Side-chain preferences of a minibinder against the UPF0102 protein HLUCCA01_05810

The surface that the binder covers on the bacterial UPF0102 protein HLUCCA01_05810 is built from strands, the end of a helix and neighbouring loops, and it mixes hydrophobic side chains with charged ones. The binder is a helical protein of 64 residues. Nothing here has been measured: all structures and effects on binding are computed predictions.

Target sequence: MKSTVEKGKWAEDHACRFLEDSGYRVLDRNYRFMKAEVDIVAFIPNEIVFVEVRSLQKTLFGRPEETISDKKKQLLYEGAEAWLYERKMDGARIRFDVISVIGDYNDENPEIDHFKNAFWL

Starting binder sequence: SEEEEIENAIIIVKSLAEYAKENKGLPEELADKVKKAKKEKDLESLNEVIEELFDIVFGKSAQQ

In silico complex, binder last:
């Protein structure tokens, strides 16, 4: 059984490949600023996309529901602001996405759900 | 609208070119492409320049 760190890396590796196959360019991974952490920073013409990656296992009834706490959303926003500021891109259009990577940790082809604009309906 | 996409692309190009110039060095050939793409306001040209600027700032994409 993989550790939590190994499961996180497995999920992020799959999320990056999924994004690249979907036409995104991955700009950064595991960006940290103070308490904030951004899993993936990506680009798709013409948006900077900040992606939270979740690793989930299947249940007998399908995929579990997932939510992102208000605290986590605030941390993601703070991390995104810092990342943009450091690169003089604070005027660029941005988006926050969630990618759920669902499957057994040995799975080479997990199911991937991509929730675009996850913080705004 | 295409106009909004062009304007956003110009913001990204300006930002990346400035960052590259201050932190990485901006090749003269690419600087010329930046000026041309911004003047022509052609979305395809702007996106091509964005990719070249990303290569300098973040490194080449994994597909290379």
């Amino acid at each position: 059984m993989k550790s939590t760190v190994e499961k996180g890396k497995w999920a992020e590796d799959h999320a990056c490949r999924f994004l690249e196959d979907s036409g995104y360019r991955v700009l950064d991974r595991n960006y940290r600023f103070m308490k904030a952490e951004v899993d993936i920073v990506a680009f798709i013409p013409n948006e900077i996309v900040f992606v939270e990656v979740r690793s989930l296992q299947k249940t007998l009834f399908g995929r579990p529901e997932e939510t992102i706490s208000d605290k986590k959303k605030q941390l993601l926003y703070e991390g995104a602001e810092a990342w943009l500021y450091e690169r003089k891109m604070d005027g660029a259009r941005i988006r926050f996405d969630v990618i759920s990577v669902i499957g057994d940790y040995n799975d080479e082809n997990p199911e991937i759900d991509h929730f675009k604009n996850a913080f705004w309906l | 609208s295409e106009e909004e996409e062009i304007e956003n692309a110009i913001i990204i190009v300006k930002s990346l070119a400035e960052y590259a110039k201050e932190n990485k060095g901006l090749p003269e050939e690419l600087a010329d492409k930046v000026k041309k793409a911004k003047k022509e306001k052609d979305l395809e040209s702007l996106n091509e320049v964005i990719e070249e600027l990303f290569d300098i700032v973040f490194g080449k994409s994994a597909q290379q």

The binder's first helix lies along target residues R87 to R93 and reaches target N46, while its third helix covers target R25, L27, F43 and W83. Each round makes replacements in the parent sequence, the best design up to that point, and is judged against it.

In the first round, I12Y is predicted to weaken binding. The isoleucine rests against target F43, N46 and M89. Tyrosine keeps these neighbours, adds target E47, I48 and A92, and hydrogen-bonds to the target backbone. However, binder N8 and E51 lose hydrogen bonds to target R93 and R25, respectively, and binder I11 leaves target G91. The larger ring may gain its contacts by displacing others.

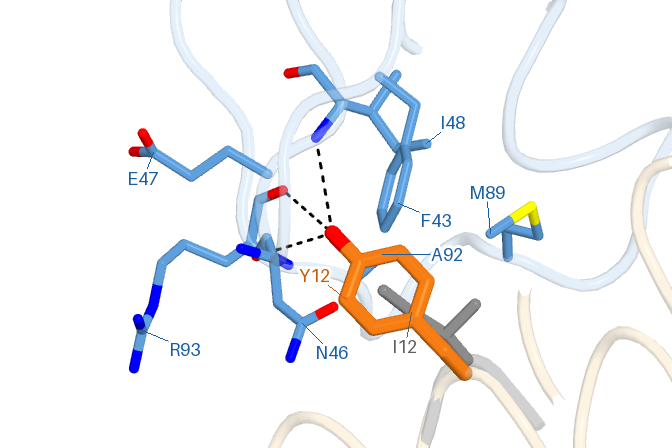
I12Y, with the old side chain in gray, the new one in orange and target residues, including F43, N46, I48 and M89, in blue. Throughout, dashed lines are the polar contacts of just the one model drawn; a bond that most other predictions lack is treated as absent in the text.

With E51F, predicted binding is essentially unchanged, and the parent sequence stays. The glutamate holds target R25 through a salt bridge and a hydrogen bond from its own backbone. Phenylalanine instead lies against target R25, F43 and P45, apparently an even trade of polar for nonpolar contact.

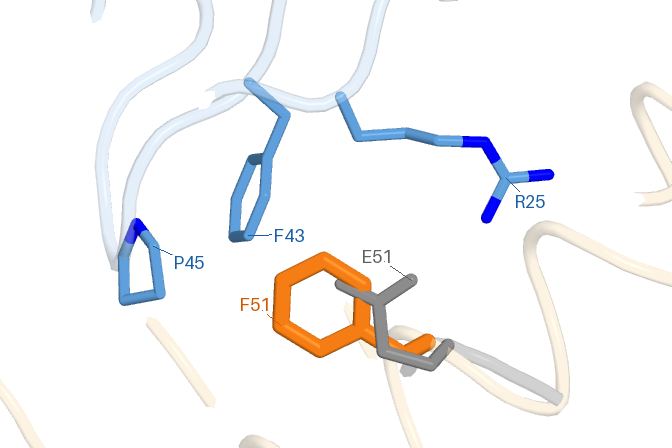
E51F beside target R25, F43 and P45.

The F58K variant is predicted to bind worse. Phenylalanine nestles among target L27, W83 and R87, whereas the lysine variant cannot be placed reliably. A positive charge probably suits neither the two hydrophobic residues nor the arginine.

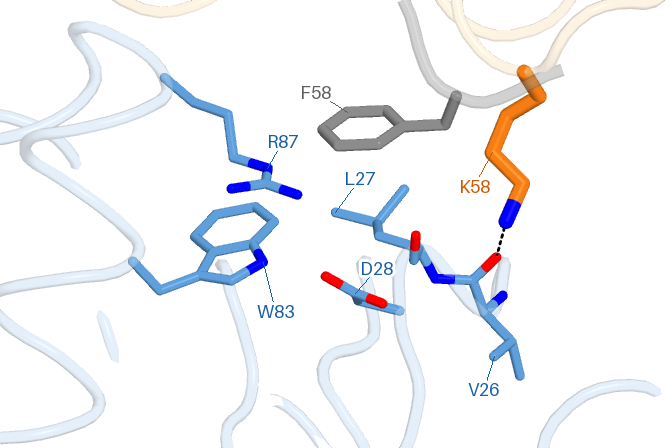
F58K with target L27, W83 and R87.

Together, F54Y/A62N are expected to reduce affinity sharply. Binder F54 covers target R25, L27 and F43, while binder A62, in the tail after the third helix, only grazes target E20. The variant's binding geometry is uncertain. Burying a hydroxyl on a nonpolar patch could be costly, but the two replacements cannot be separated.

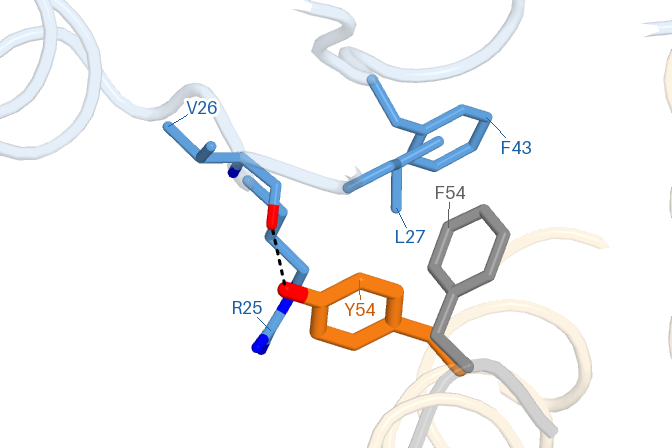
F54Y near target R25, L27 and F43.

N47F is predicted to strengthen binding greatly and enters the parent sequence. From the third helix, asparagine scarcely reaches target loop residues P45 and N46, whereas phenylalanine settles against both. Binder E5 and N8 also gain hydrogen bonds to target N46. Aromatic rings pair well with proline, and this contact may seat the loop more firmly against the first helix.

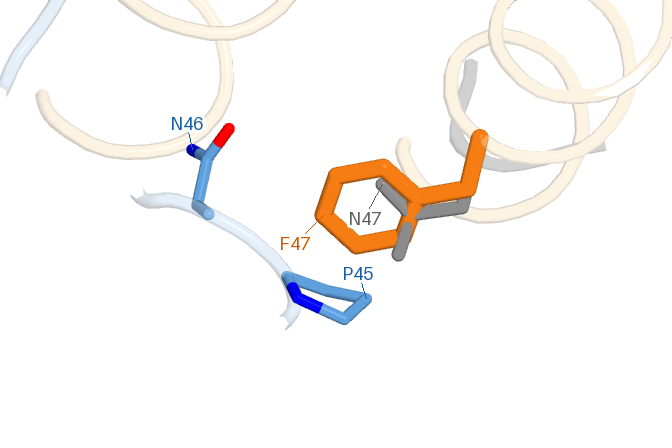
N47F alongside target P45 and N46.

The replacement N8I is predicted to diminish binding. The asparagine hydrogen-bonds to the side chain of target N46 and to the target backbone at N46 and R93. Isoleucine still touches both residues, but its side chain cannot form hydrogen bonds, which likely explains the loss.

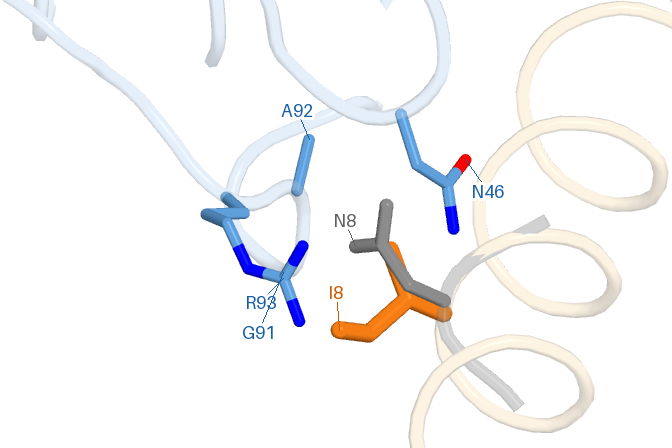
N8I with target N46, G91, A92 and R93.

For I11L/F54M, predicted binding is stronger, and both replacements are carried forward. Leucine extends the contact at position 11 from target G91 to A92 as well. Methionine keeps the phenylalanine's partners, target R25, L27 and F43, and its backbone gains a hydrogen bond to R25, although binder L16 loses touch with target M89. Both positions stay hydrophobic, suggesting a better fit of shape, but neither can be credited alone.

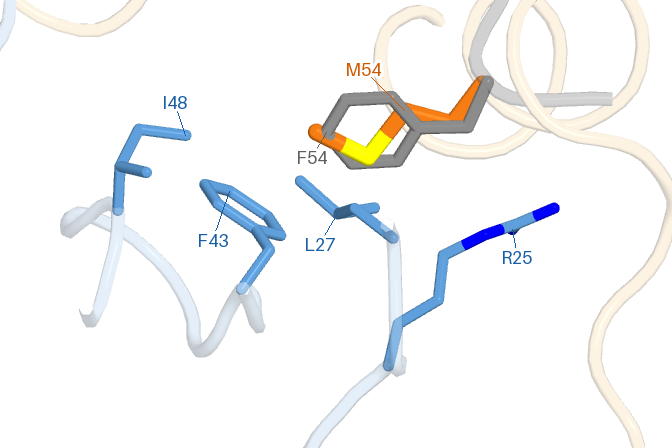
F54M among target R25, L27, F43 and I48.

The E4A/I50Y variant is predicted to bind far worse. Binder E4 makes only marginal contact with target R93, while binder I50 sits against target F43. No dependable arrangement emerges for the variant. Crowding by the tyrosine is plausible, though a cost from removing the glutamate cannot be excluded.

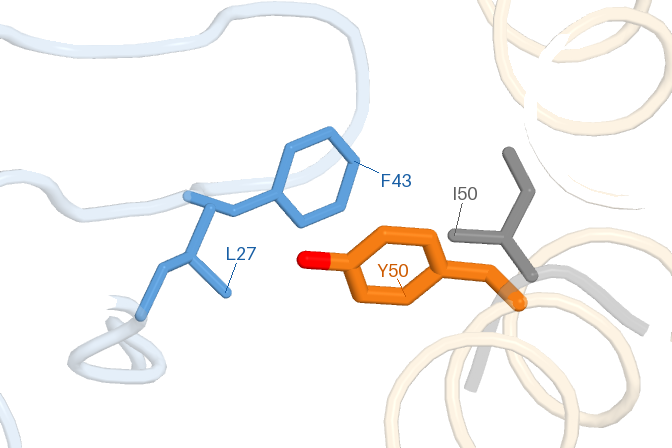
I50Y next to target L27 and F43.

E5R is expected to reduce affinity substantially. The glutamate, early in the first helix, forms a salt bridge with target R93 and a side-chain hydrogen bond with target N46. Arginine loses both, keeping only the bond from its backbone to N46, and its positive charge probably also repels R93.

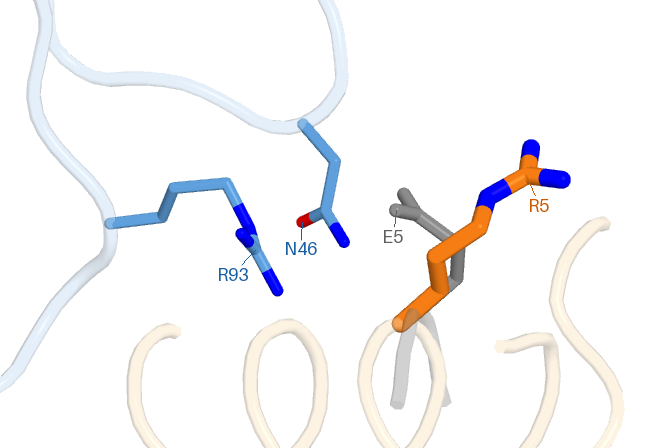
E5R with target N46 and R93.

S15G is predicted to boost binding and joins the parent sequence. Serine touches target K88 and M89 and hydrogen-bonds to the K88 backbone, whereas glycine hardly contacts the target. Binder E18 also loses its salt bridge to target K88. In return, binder L11 and L16 reach target M89, and binder Y19 reaches target E86. Although glycine usually destabilizes a helix, removing the side chain may let this one settle closer to the target.

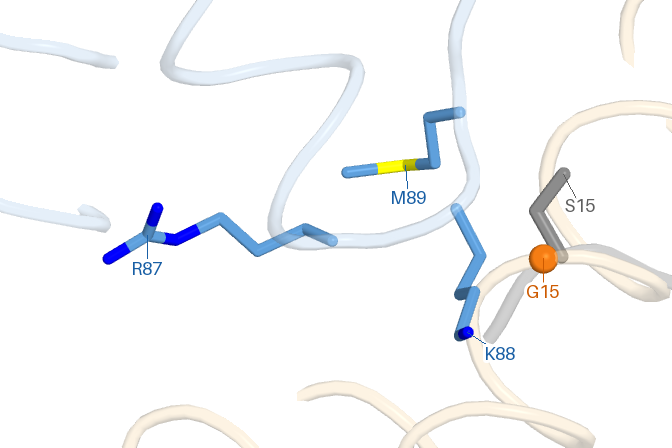
S15G opposite target R87, K88 and M89.

E18D leaves predicted binding about the same and is not retained. Both acids lie against target K88. With the salt bridge already absent from the parent sequence, shortening the side chain seems to cost little.

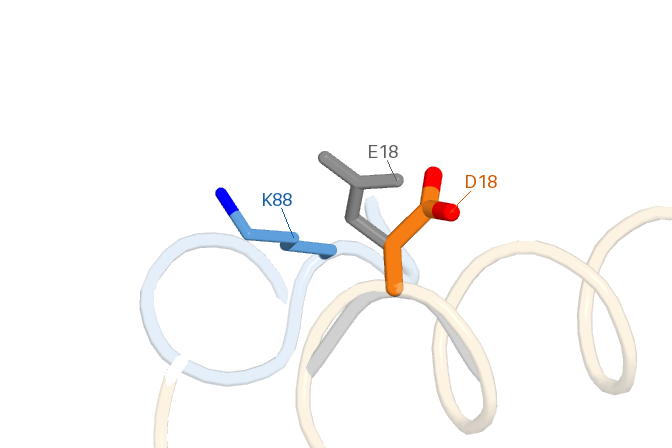
E18D beside target K88.

With L16K/F58W, predicted binding is much weaker. Binder L16 contacts target M89, and binder F58 contacts target L27, W83 and R87, but the variant's placement is too uncertain to assign new contacts. Lysine brings charge to a hydrophobic contact, and tryptophan may be too large for its site. Either or both could be responsible.

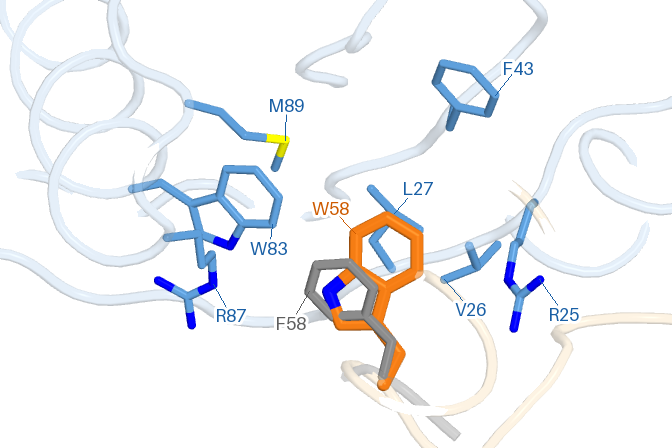
F58W, laid onto the earlier design's pose, with target residues including L27, W83 and R87.

The pair G15T/F47D is predicted to weaken binding severely. In the parent sequence, G15 skims target R87, K88 and M89, and F47 covers target P45 and N46. The variant gives no trustworthy complex. Threonine adds a branched side chain where space appears scarce, and aspartate removes the ring favored earlier, so both may contribute.

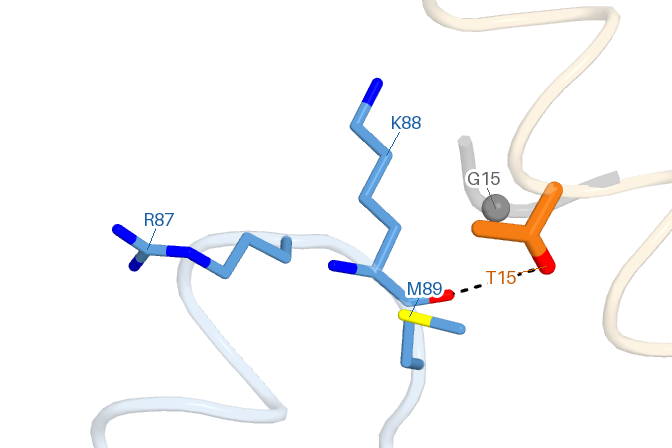
G15T near target R87, K88 and M89.

E4D/M54D is predicted to diminish binding greatly. Either acid at position 4 only brushes target R93. At position 54, aspartate gains a salt bridge to target R25 but loses the backbone hydrogen bond to it and the contact with target F43. Binder I12 and F47 now touch F43, yet binder F58 leaves target W83 and R87, and binder G59 loses its bond to R25. These changes point to the charge at position 54, without isolating it.

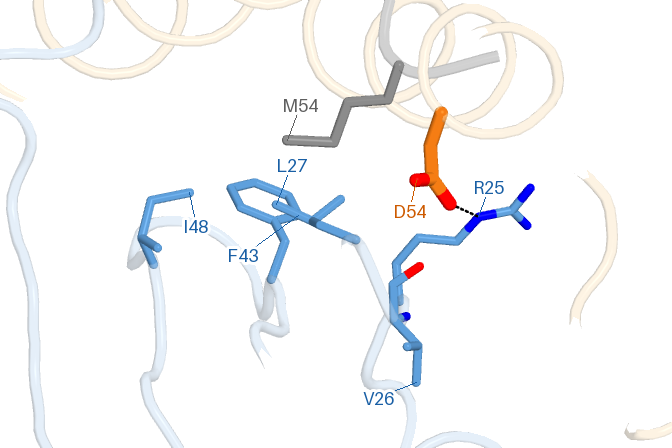
M54D with target R25, L27, F43 and I48.

The L11R/M54W variant is predicted to bind much worse. Arginine keeps the leucine's contacts with target G91 and A92 but loses M89. Tryptophan still covers target R25, L27 and F43 and adds M89, but lacks the methionine's backbone hydrogen bond to R25. Excess bulk at position 54, or positive charge near a basic stretch of the target, could account for the result.

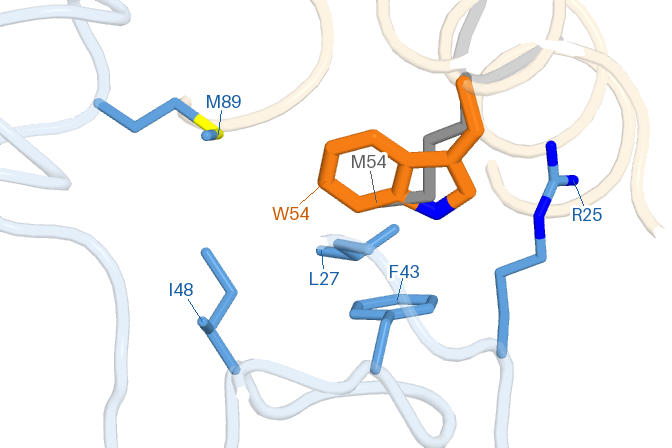
M54W among target R25, L27, F43 and M89.

G15D is expected to reduce affinity by a wide margin. Glycine lies just off target R87, K88 and M89, and the aspartate variant cannot be positioned with any certainty. Although the nearby basic residues might seem to invite an acid, the results for serine, aspartate and, less directly, threonine all suggest that there is little room for a side chain.

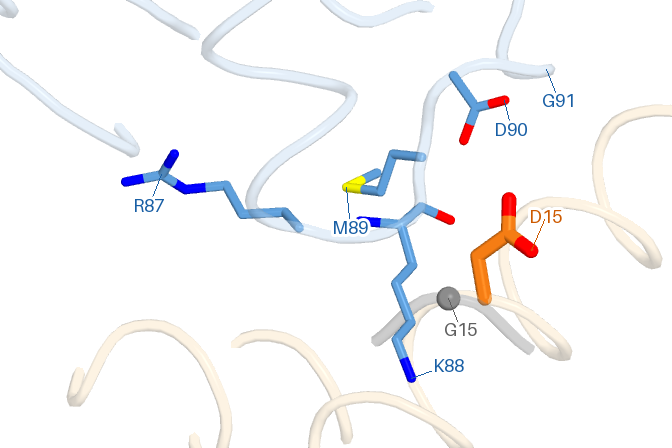
G15D facing target R87, K88, M89, D90 and G91.

The best design overall carries I11L/S15G/N47F/F54M. It is predicted to bind far better than the starting design, and its interface is modelled with confidence.

Final binder sequence: SEEEEIENAILIVKGLAEYAKENKGLPEELADKVKKAKKEKDLESLFEVIEELMDIVFGKSAQQ

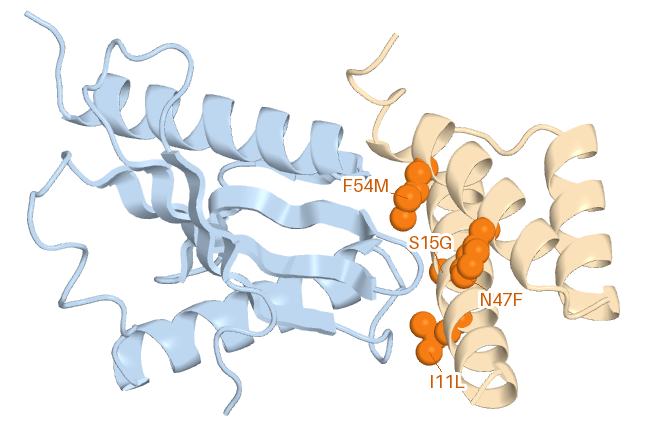
The whole final complex, with the target in pale blue, the binder in pale orange and the side chains that differ from the start as orange spheres.

Against this target, the predictions favor a closely fitted hydrophobic centre. On the binder's third helix, this means phenylalanine at 47 against target P45 and N46, isoleucine at 50 and methionine at 54 over target F43, and phenylalanine at 58 beside target L27 and W83. On the first helix, it means aliphatic residues at 11, 12 and 16 around target M89, with glycine at 15. Binder L11 and M54 are supported as a pair, and the evidence for binder L16 and I50 also comes from double replacements.

Around that centre, the predictions favor an acid at binder position 5 for target R93 and a hydrogen-bonding asparagine at 8 for target N46, while binder positions 18 and 51 tolerate the alternatives tried. They disfavor a positive charge at 5 or 58, a nonpolar side chain at 8, a large ring at 12 and an acid at 15. Less certainly, they also argue against charge at 11, 16, 47 or 54 and larger rings at 50, 54 or 58.